User: How does this starting nanobody sit on its target, holo-ACP synthase from Bradyrhizobium?

Nanobody: QVQLQESGGGLVQAGGSLRLSCAASGNTSRISITGWYRQAPGKERELVASIYSDGRTYYADSVKGRFTISRDNAKNTVYLQMNSLKPEDTAVYYCAAAEVVGPGYRPLYPRDWDYWGQGTQVTVSS

Target: MKRRGIRYLERLFTANEIDAGTNRRDAAGFFARRFAAKEACAKALGTGITGRVGWHDIDISTDGLGAPKIALSGGALRRARRLAPKDSKISAHVSFTTARGICLAIVVVEATAVSIERIS

Predicted structure:
């Protein structure tokens, strides 16, 4: 039973997320927020979670002030780079709103031009 | 496409030292983390040390104080200096690399690394 739960978590969440959430008082809410954020991120990339954009490609953490942070790797990052102009800087941002029985996650993935000068 | 090539393995007596090298070639400009794993016979592959492109490092407790990971950006090479070697350090050592965007150190499962080397044997005799 609990071994099945750990394998389920490992399919959906990064090691960092599991370590951060495993001994929390509201572990279910913790992981539900991250699940919602991963879904939102995959939607922002235009693919949803697929074989090309996987659950582990997206990592949700918090900084020292408690602000949620999002990191991209693997297929998610490759997809973001395909959508972005060449040589742009990729960044991503996440925000949560949690109310009784409702978790809303908003993810923005952006590309910032770093090599373009306004000289034309 | 990135290729990783390990070198520097071999046979050494307990208490000795070895320096492993992981040379990266191909399109390496986007690699943001490099790590060393090891696998002893019959055991699972374990993360030994890793280093981000900005210099942040991680060490497993079993090697902390004895091993040092470093990088030479001009050569696209990451080193693992292994001092005070013990017989239990005997394993195949693998280099791995990945691209990551975003803040913080992130421990990765073996399946989360984009590129792997072929491995180099380290044998520590008593």
């Amino acid at each position: 039973m609990k071994r099945r739960g750990i394998r389920y978590l490992e399919r959906l969440f990064t090691a960092n997320e599991i370590d951060a959430g495993t001994n929390r008082r509201d572990a279910a809410g913790f992981f539900a927020r991250r699940f919602a954020a991963k879904e939102a991120c995959a939607k922002a990339l235009g693919t949803g979670i697929t074989g090309r954009v996987g659950w582990h490609d997206i990592d949700i953490s918090t900084d020292g002030l408690g602000a949620p942070k999002i990191a991209l790797s693997g297929g998610a990052l490759r997809r973001a780079r395909r959508l972005a102009p060449k040589d742009s800087k990729i960044s991503a941002h996440v925000s949560f709103t949690t109310a009784r029985g409702i978790c809303l996650a908003i993810v923005v993935v952006e590309a910032t031009a770093v090599s373009i000068e306004r000289i034309s | 496409q990135v290729q990783l090539q390990e070198s520097g393995g071999g046979l050494v007596q307990a208490g000795g030292s070895l320096r492993l090298s992981c040379a990266a070639s191909g399109n390496t400009s986007r690699i943001s983390i490099t790590g060393w794993y090891r696998q002893a016979p019959g055991k699972e592959r374990e993360l030994v040390a890793s280093i981000y492109s900005d210099g942040r490092t991680y060490y497993a407790d079993s090697v902390k104080g004895r091993f040092t990971i470093s990088r030479d950006n001009a050569k696209n090479t990451v080193y693992l200096q292994m001092n005070s070697l013990k017989p239990e350090d005997t394993a195949v050592y693998y280099c791995a690399a990945a691209e990551v965007v975003g803040p913080g150190y992130r421990p990765l499962y073996p399946r989360d690394w984009d590129y792997w080397g072929q491995g180099t044997q380290v044998t520590v005799s008593s």

Model: The structures and binding outcomes here are all computed predictions, not measurements. Numbering is sequential along each chain, with no antibody scheme.

The nanobody docks mainly through CDR3. Its Val101 forms a backbone-to-backbone hydrogen bond with target Leu72 and rests against Leu77 and Ile90. Its Glu99 and Asp114 form salt bridges with target Arg81 and Arg78, respectively. The intervening loop reaches target Asn16, His56, Asp59 and Lys69.

User: Binder Leu108 has no steady target contact. Will the target be bound less tightly after p.Leu108Ser?

Model: No, more tightly, by prediction, so this variant becomes the parent sequence. Ser108 grazes target Ala15 and Asn16, and binder Tyr105 gains contact with target Thr14. A small polar residue may let the loop settle closer.

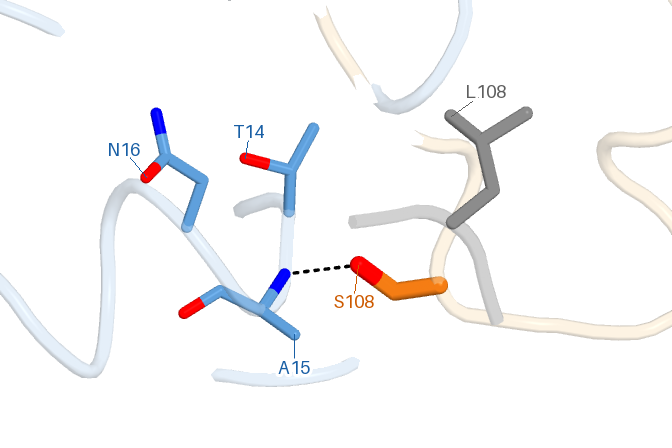
Mutation p.Leu108Ser, with the old side chain gray, the new one orange, and target Thr14, Ala15 and Asn16 blue. These views use one predicted model apiece and draw its polar contacts as dashes; the discussion ignores those that don't recur across predictions.

User: In CDR1, Arg30 lies against target Arg81, another positive charge. What's the likely effect of p.Arg30Gly?

Model: Likely no real change, so Arg30 stays. Glycine makes no lasting contact, and relief from repulsion may offset the lost packing.

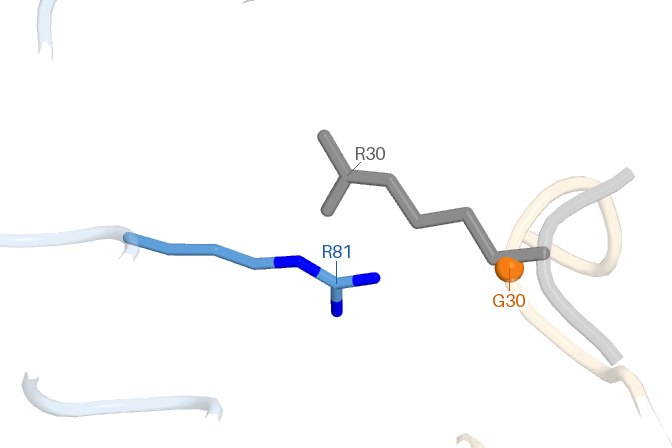
Mutation p.Arg30Gly with target Arg81.

User: Binder Tyr105 touches target Thr14, Asp59 and Ser73, while Tyr109 touches target Glu10 and His56. With p.Tyr105His and p.Tyr109Arg, is binding tightened or loosened?

Model: Tightened, by the look of the prediction, and both join the parent sequence. His105 keeps target Thr14 and Asp59 and hydrogen-bonds to Asn16, while Arg109 rests on target His56. This variant alone cannot apportion the credit.

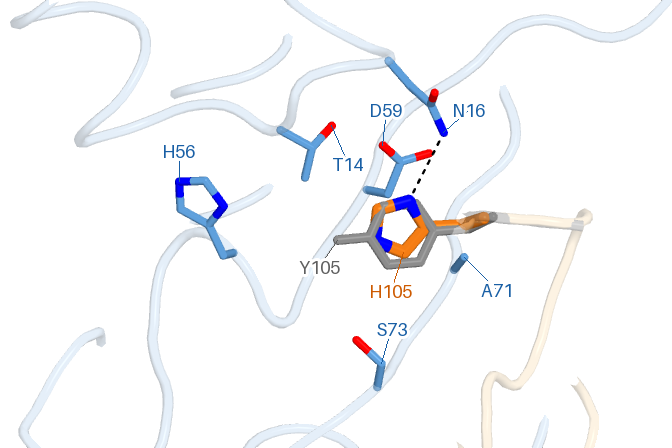
Mutation p.Tyr105His with target Thr14, Asn16, Asp59 and Ser73.

User: Binder Asp112 just brushes target His56. Does the p.Asp112Glu variant lose affinity?

Model: Yes, predicted affinity is lost, so Asp112 stays. Glutamate still brushes His56, but binder Pro103 loses target Ala71, and Ser108 loses a hydrogen bond to the target's Ala15 backbone. The extra length may shift the loop.

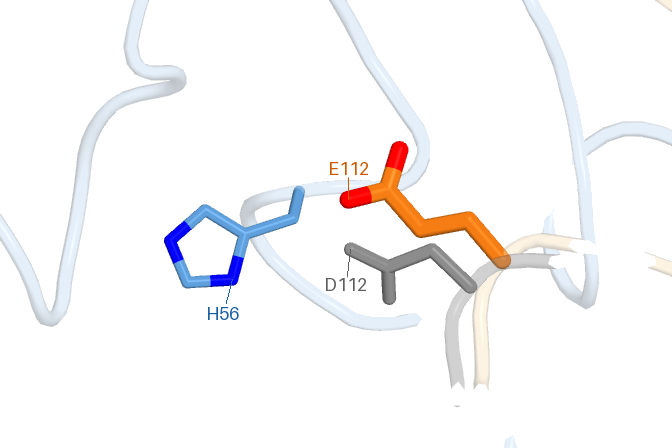
Mutation p.Asp112Glu with target His56.

User: Binder His105 contacts target Thr14, Asn16 and Asp59. Will the target be bound less tightly after the reversal p.His105Tyr?

Model: No, about equally tightly in the model, and His105 stays. Tyrosine keeps Thr14 and Asp59 without the Asn16 hydrogen bond. That bond therefore seems dispensable, and the earlier gain probably comes from p.Tyr109Arg.

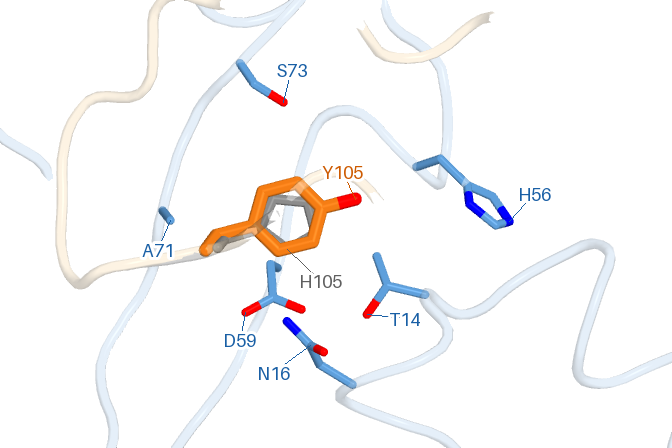
Mutation p.His105Tyr with target Thr14, Asn16 and Asp59.

User: Binder Glu99 lies against target Leu77 and pairs with Arg81. What's the likely effect of p.Glu99Tyr?

Model: Likely a large loss in binding, so it is dropped. No reliable docking emerges. Tyrosine cannot form the salt bridge, and its ring may fit poorly.

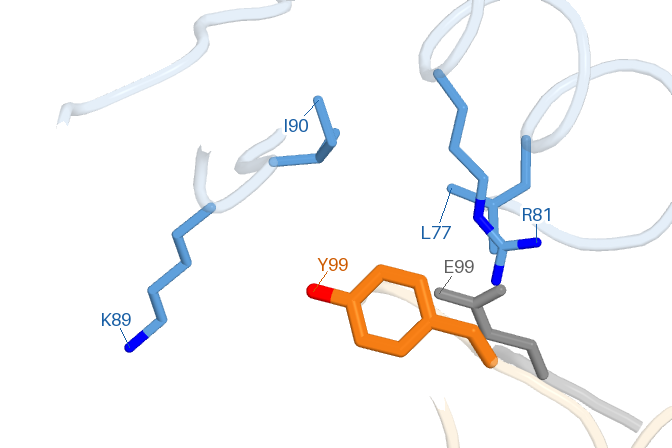
Mutation p.Glu99Tyr with target Leu77 and Arg81.

User: Binder Gly102 grazes target Ile70 and Ala71. With p.Gly102Leu, is binding tightened or loosened?

Model: Greatly loosened, by prediction, so glycine stays. The nanobody's placement becomes uncertain. Perhaps leucine has no room against this target strand, or the loop needs glycine's backbone freedom.

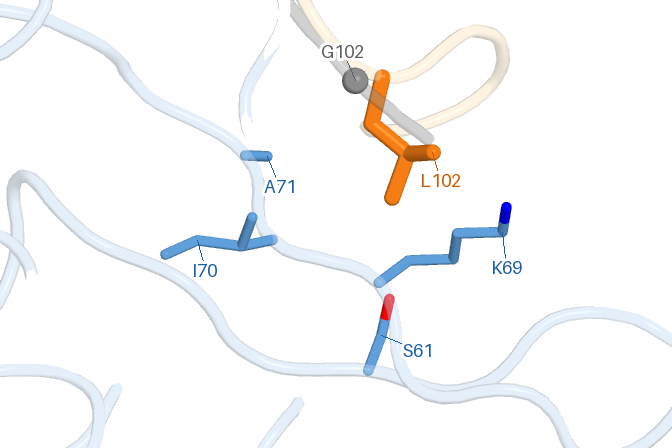
Mutation p.Gly102Leu with target Ile70 and Ala71.

User: Binder Asp114 pairs with target Arg78. Does the p.Asp114Glu variant lose affinity?

Model: Yes, computed affinity falls, and Asp114 stays. The salt bridge survives and binder His105 gains contact with target Ala71, so the contacts don't explain the loss.

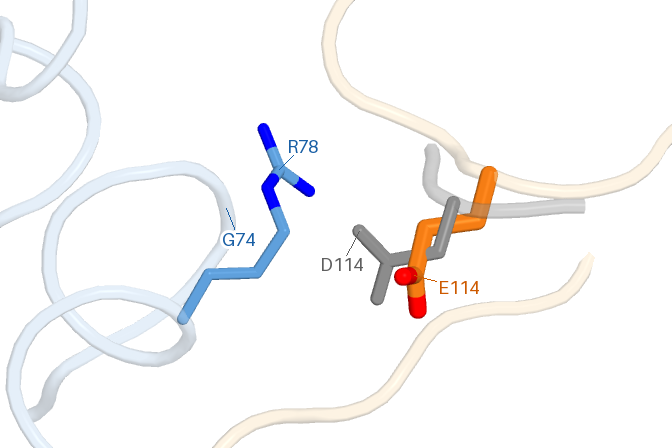
Mutation p.Asp114Glu with target Gly74 and Arg78.

User: Binder Arg30 and Glu99 both meet target Arg81. Will the target be bound less tightly after p.Arg30Val plus p.Glu99Tyr?

Model: Yes, far less tightly, as modelled, and neither is kept. The complex has no dependable arrangement. Tyr99 does similar damage alone, so it probably suffices to explain this.

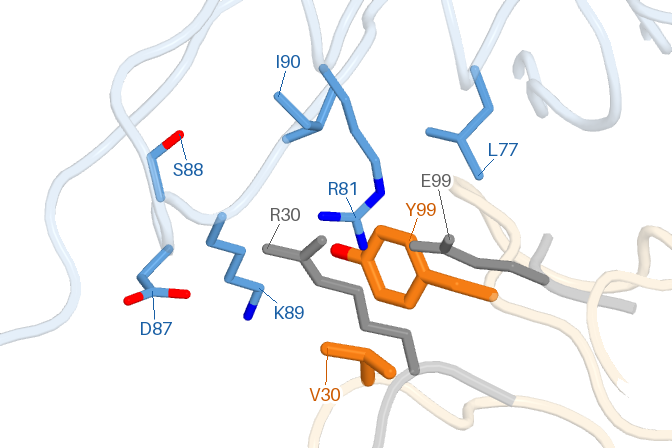
Mutations p.Arg30Val and p.Glu99Tyr with target Leu77, Arg81 and Ile90.

User: Binder Arg109 rests on target His56. What's the likely effect of p.Arg109Phe?

Model: Likely a loss in binding, so Arg109 stays. Phenylalanine touches target Glu10 and His56, like the original tyrosine, while binder Val101 loses target Ile90 and His105 loses target Thr14. An aromatic ring here may displace the rest of the loop.

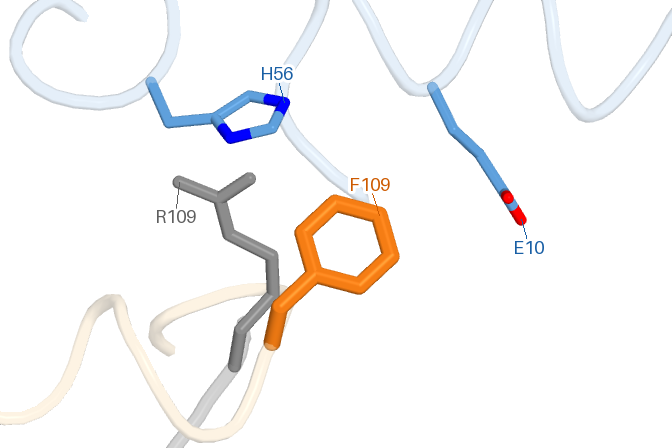
Mutation p.Arg109Phe with target Glu10 and His56.

User: Binder Val100 skims target Ala71, Leu72, Ser73 and Leu77, and Asp114 pairs with target Arg78. With p.Val100Leu and p.Asp114Ser, is binding tightened or loosened?

Model: Much loosened, the prediction suggests, and both are dropped. No trustworthy placement remains. Serine forfeits the salt bridge and leucine may crowd the strand, but their effects cannot be separated.

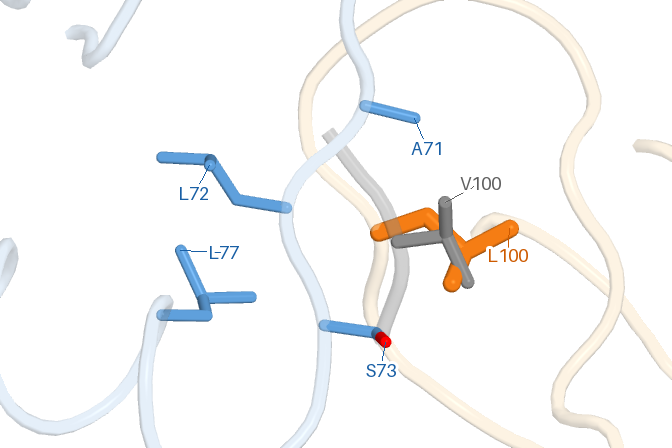
Mutation p.Val100Leu with target Ala71, Leu72, Ser73 and Leu77.

User: Binder Gly104 brushes target Asn16. Does the p.Gly104Leu variant lose affinity?

Model: No, it gains predicted affinity and becomes the parent sequence. Leu104 has no stable target contact, and binder His105 loses target Thr14, so the contacts don't explain the gain. Replacing glycine might usefully stiffen the loop.

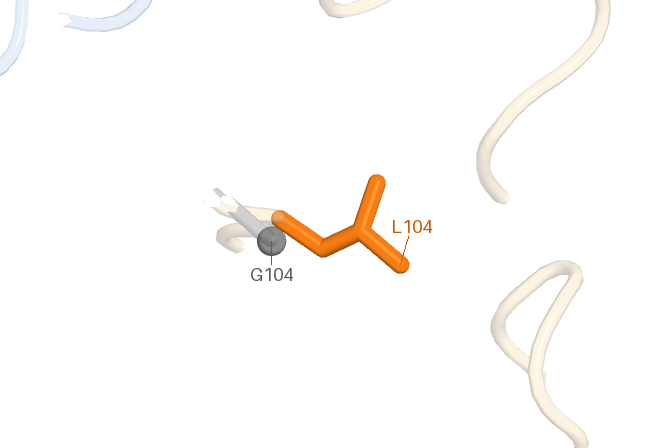
Mutation p.Gly104Leu, with no target residue close enough to draw.

User: Binder Val100 now skims target Ala71, Leu72 and Ser73, and Arg109 rests on target His56. Will the target be bound less tightly after p.Val100Ile plus p.Arg109Asn?

Model: No, about equally tightly, by prediction, so the parent sequence stands. Ile100 adds a faint touch on target Leu77, and Asn109 hydrogen-bonds to target His56. Position 109 may not need a charge, though the two mutations could offset each other.

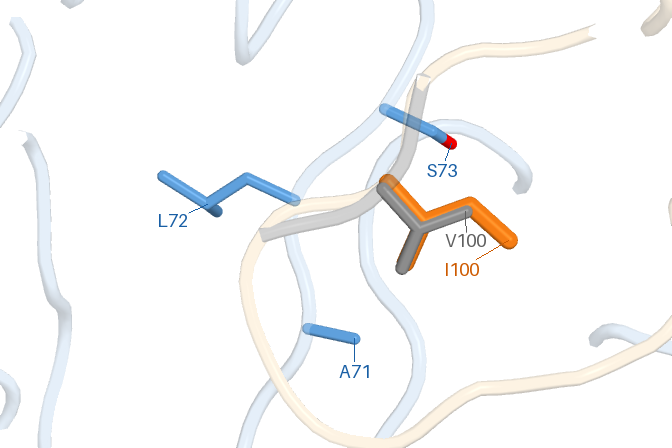
Mutation p.Val100Ile with target Ala71, Leu72 and Ser73.

User: Binder Pro103 sits against target Lys69 and Ala71. What's the likely effect of p.Pro103Glu?

Model: Likely a large loss in binding, so proline stays. Glutamate keeps Lys69 and adds a backbone-to-backbone hydrogen bond with target Ile70, but loses Ala71. Proline's rigid ring may matter more than the added bond.

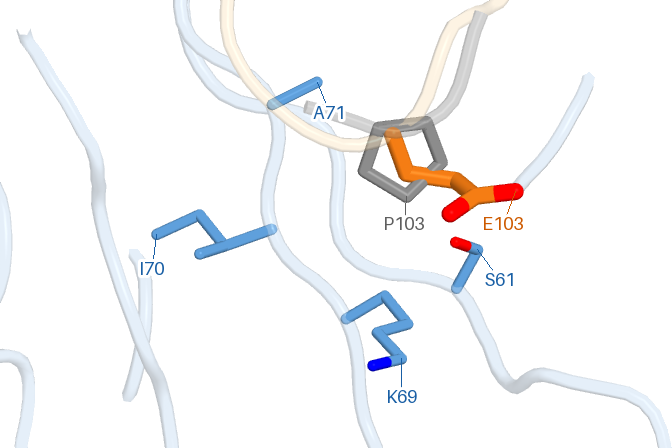
Mutation p.Pro103Glu with target Lys69, Ile70 and Ala71.

User: Binder Arg30 touches target Arg81, and Ser108 hydrogen-bonds to the target's Ala15 backbone. With p.Arg30Tyr and p.Ser108Lys, is binding tightened or loosened?

Model: Sharply loosened in the model, and neither is kept. Neither new residue holds a target contact. Since position 30 tolerates glycine, losing serine's bond is a plausible cause, but this pair doesn't isolate it.

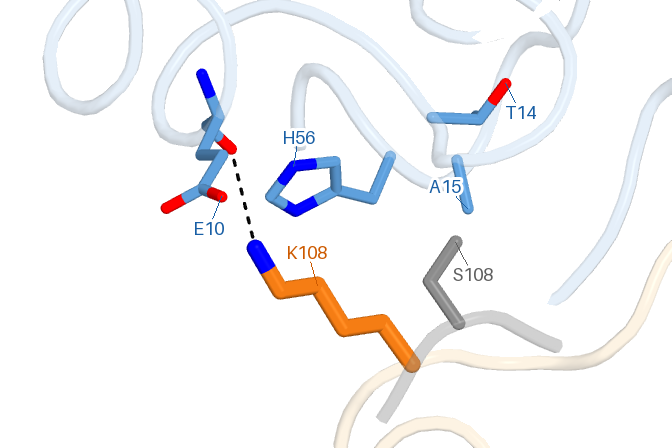
Mutation p.Ser108Lys with target Glu10, Thr14, Ala15 and His56.

User: Binder Arg30 still lies against target Arg81. Does the p.Arg30Gln variant lose affinity?

Model: No, predicted affinity is about preserved, and the parent sequence stands. Glutamine only grazes Arg81, suggesting again that this contact matters little on balance.

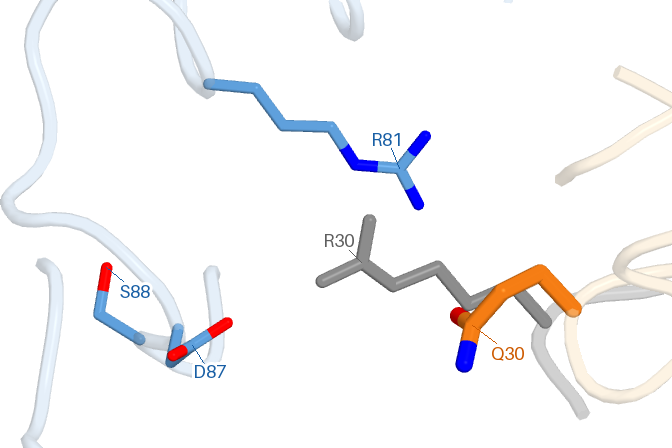
Mutation p.Arg30Gln with target Arg81, Asp87 and Ser88.

User: Which design is best overall?

Model: The one carrying p.Gly104Leu, p.Tyr105His, p.Leu108Ser and p.Tyr109Arg. It is predicted to bind far better than the start, with a confidently modelled interface.

Final sequence: QVQLQESGGGLVQAGGSLRLSCAASGNTSRISITGWYRQAPGKERELVASIYSDGRTYYADSVKGRFTISRDNAKNTVYLQMNSLKPEDTAVYYCAAAEVVGPLHRPSRPRDWDYWGQGTQVTVSS

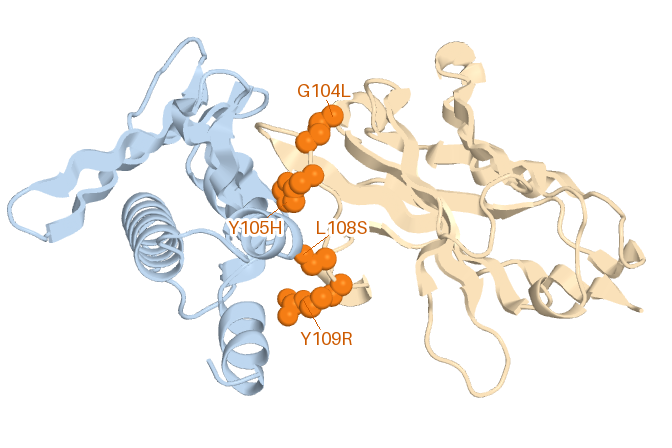
The final complex, with the target pale blue, the binder pale orange and side chains that differ from the start as orange spheres.

User: What does this target want from a binder?

Model: The predictions favor a CDR3 lying along the target's Lys69 to Ser73 strand, with hydrophobic Val101 against target Leu77 and Ile90, followed by tiny Gly102 and rigid Pro103. They favor acidic Glu99 and Asp114 facing the target helix's Arg81 and Arg78. Elsewhere in the binder, they prefer leucine to glycine at 104, small polar serine at 108, and a polar, nonaromatic residue such as arginine at 109, against target His56.

Binder position 105 accepts histidine or tyrosine, and 30 accepts arginine, glycine or glutamine. The predictions argue against tyrosine at 99, bulk at 102, glutamate at 103, aromatic rings at 109 and probably long side chains at 108. At 112 and 114, even lengthening aspartate to glutamate costs predicted binding.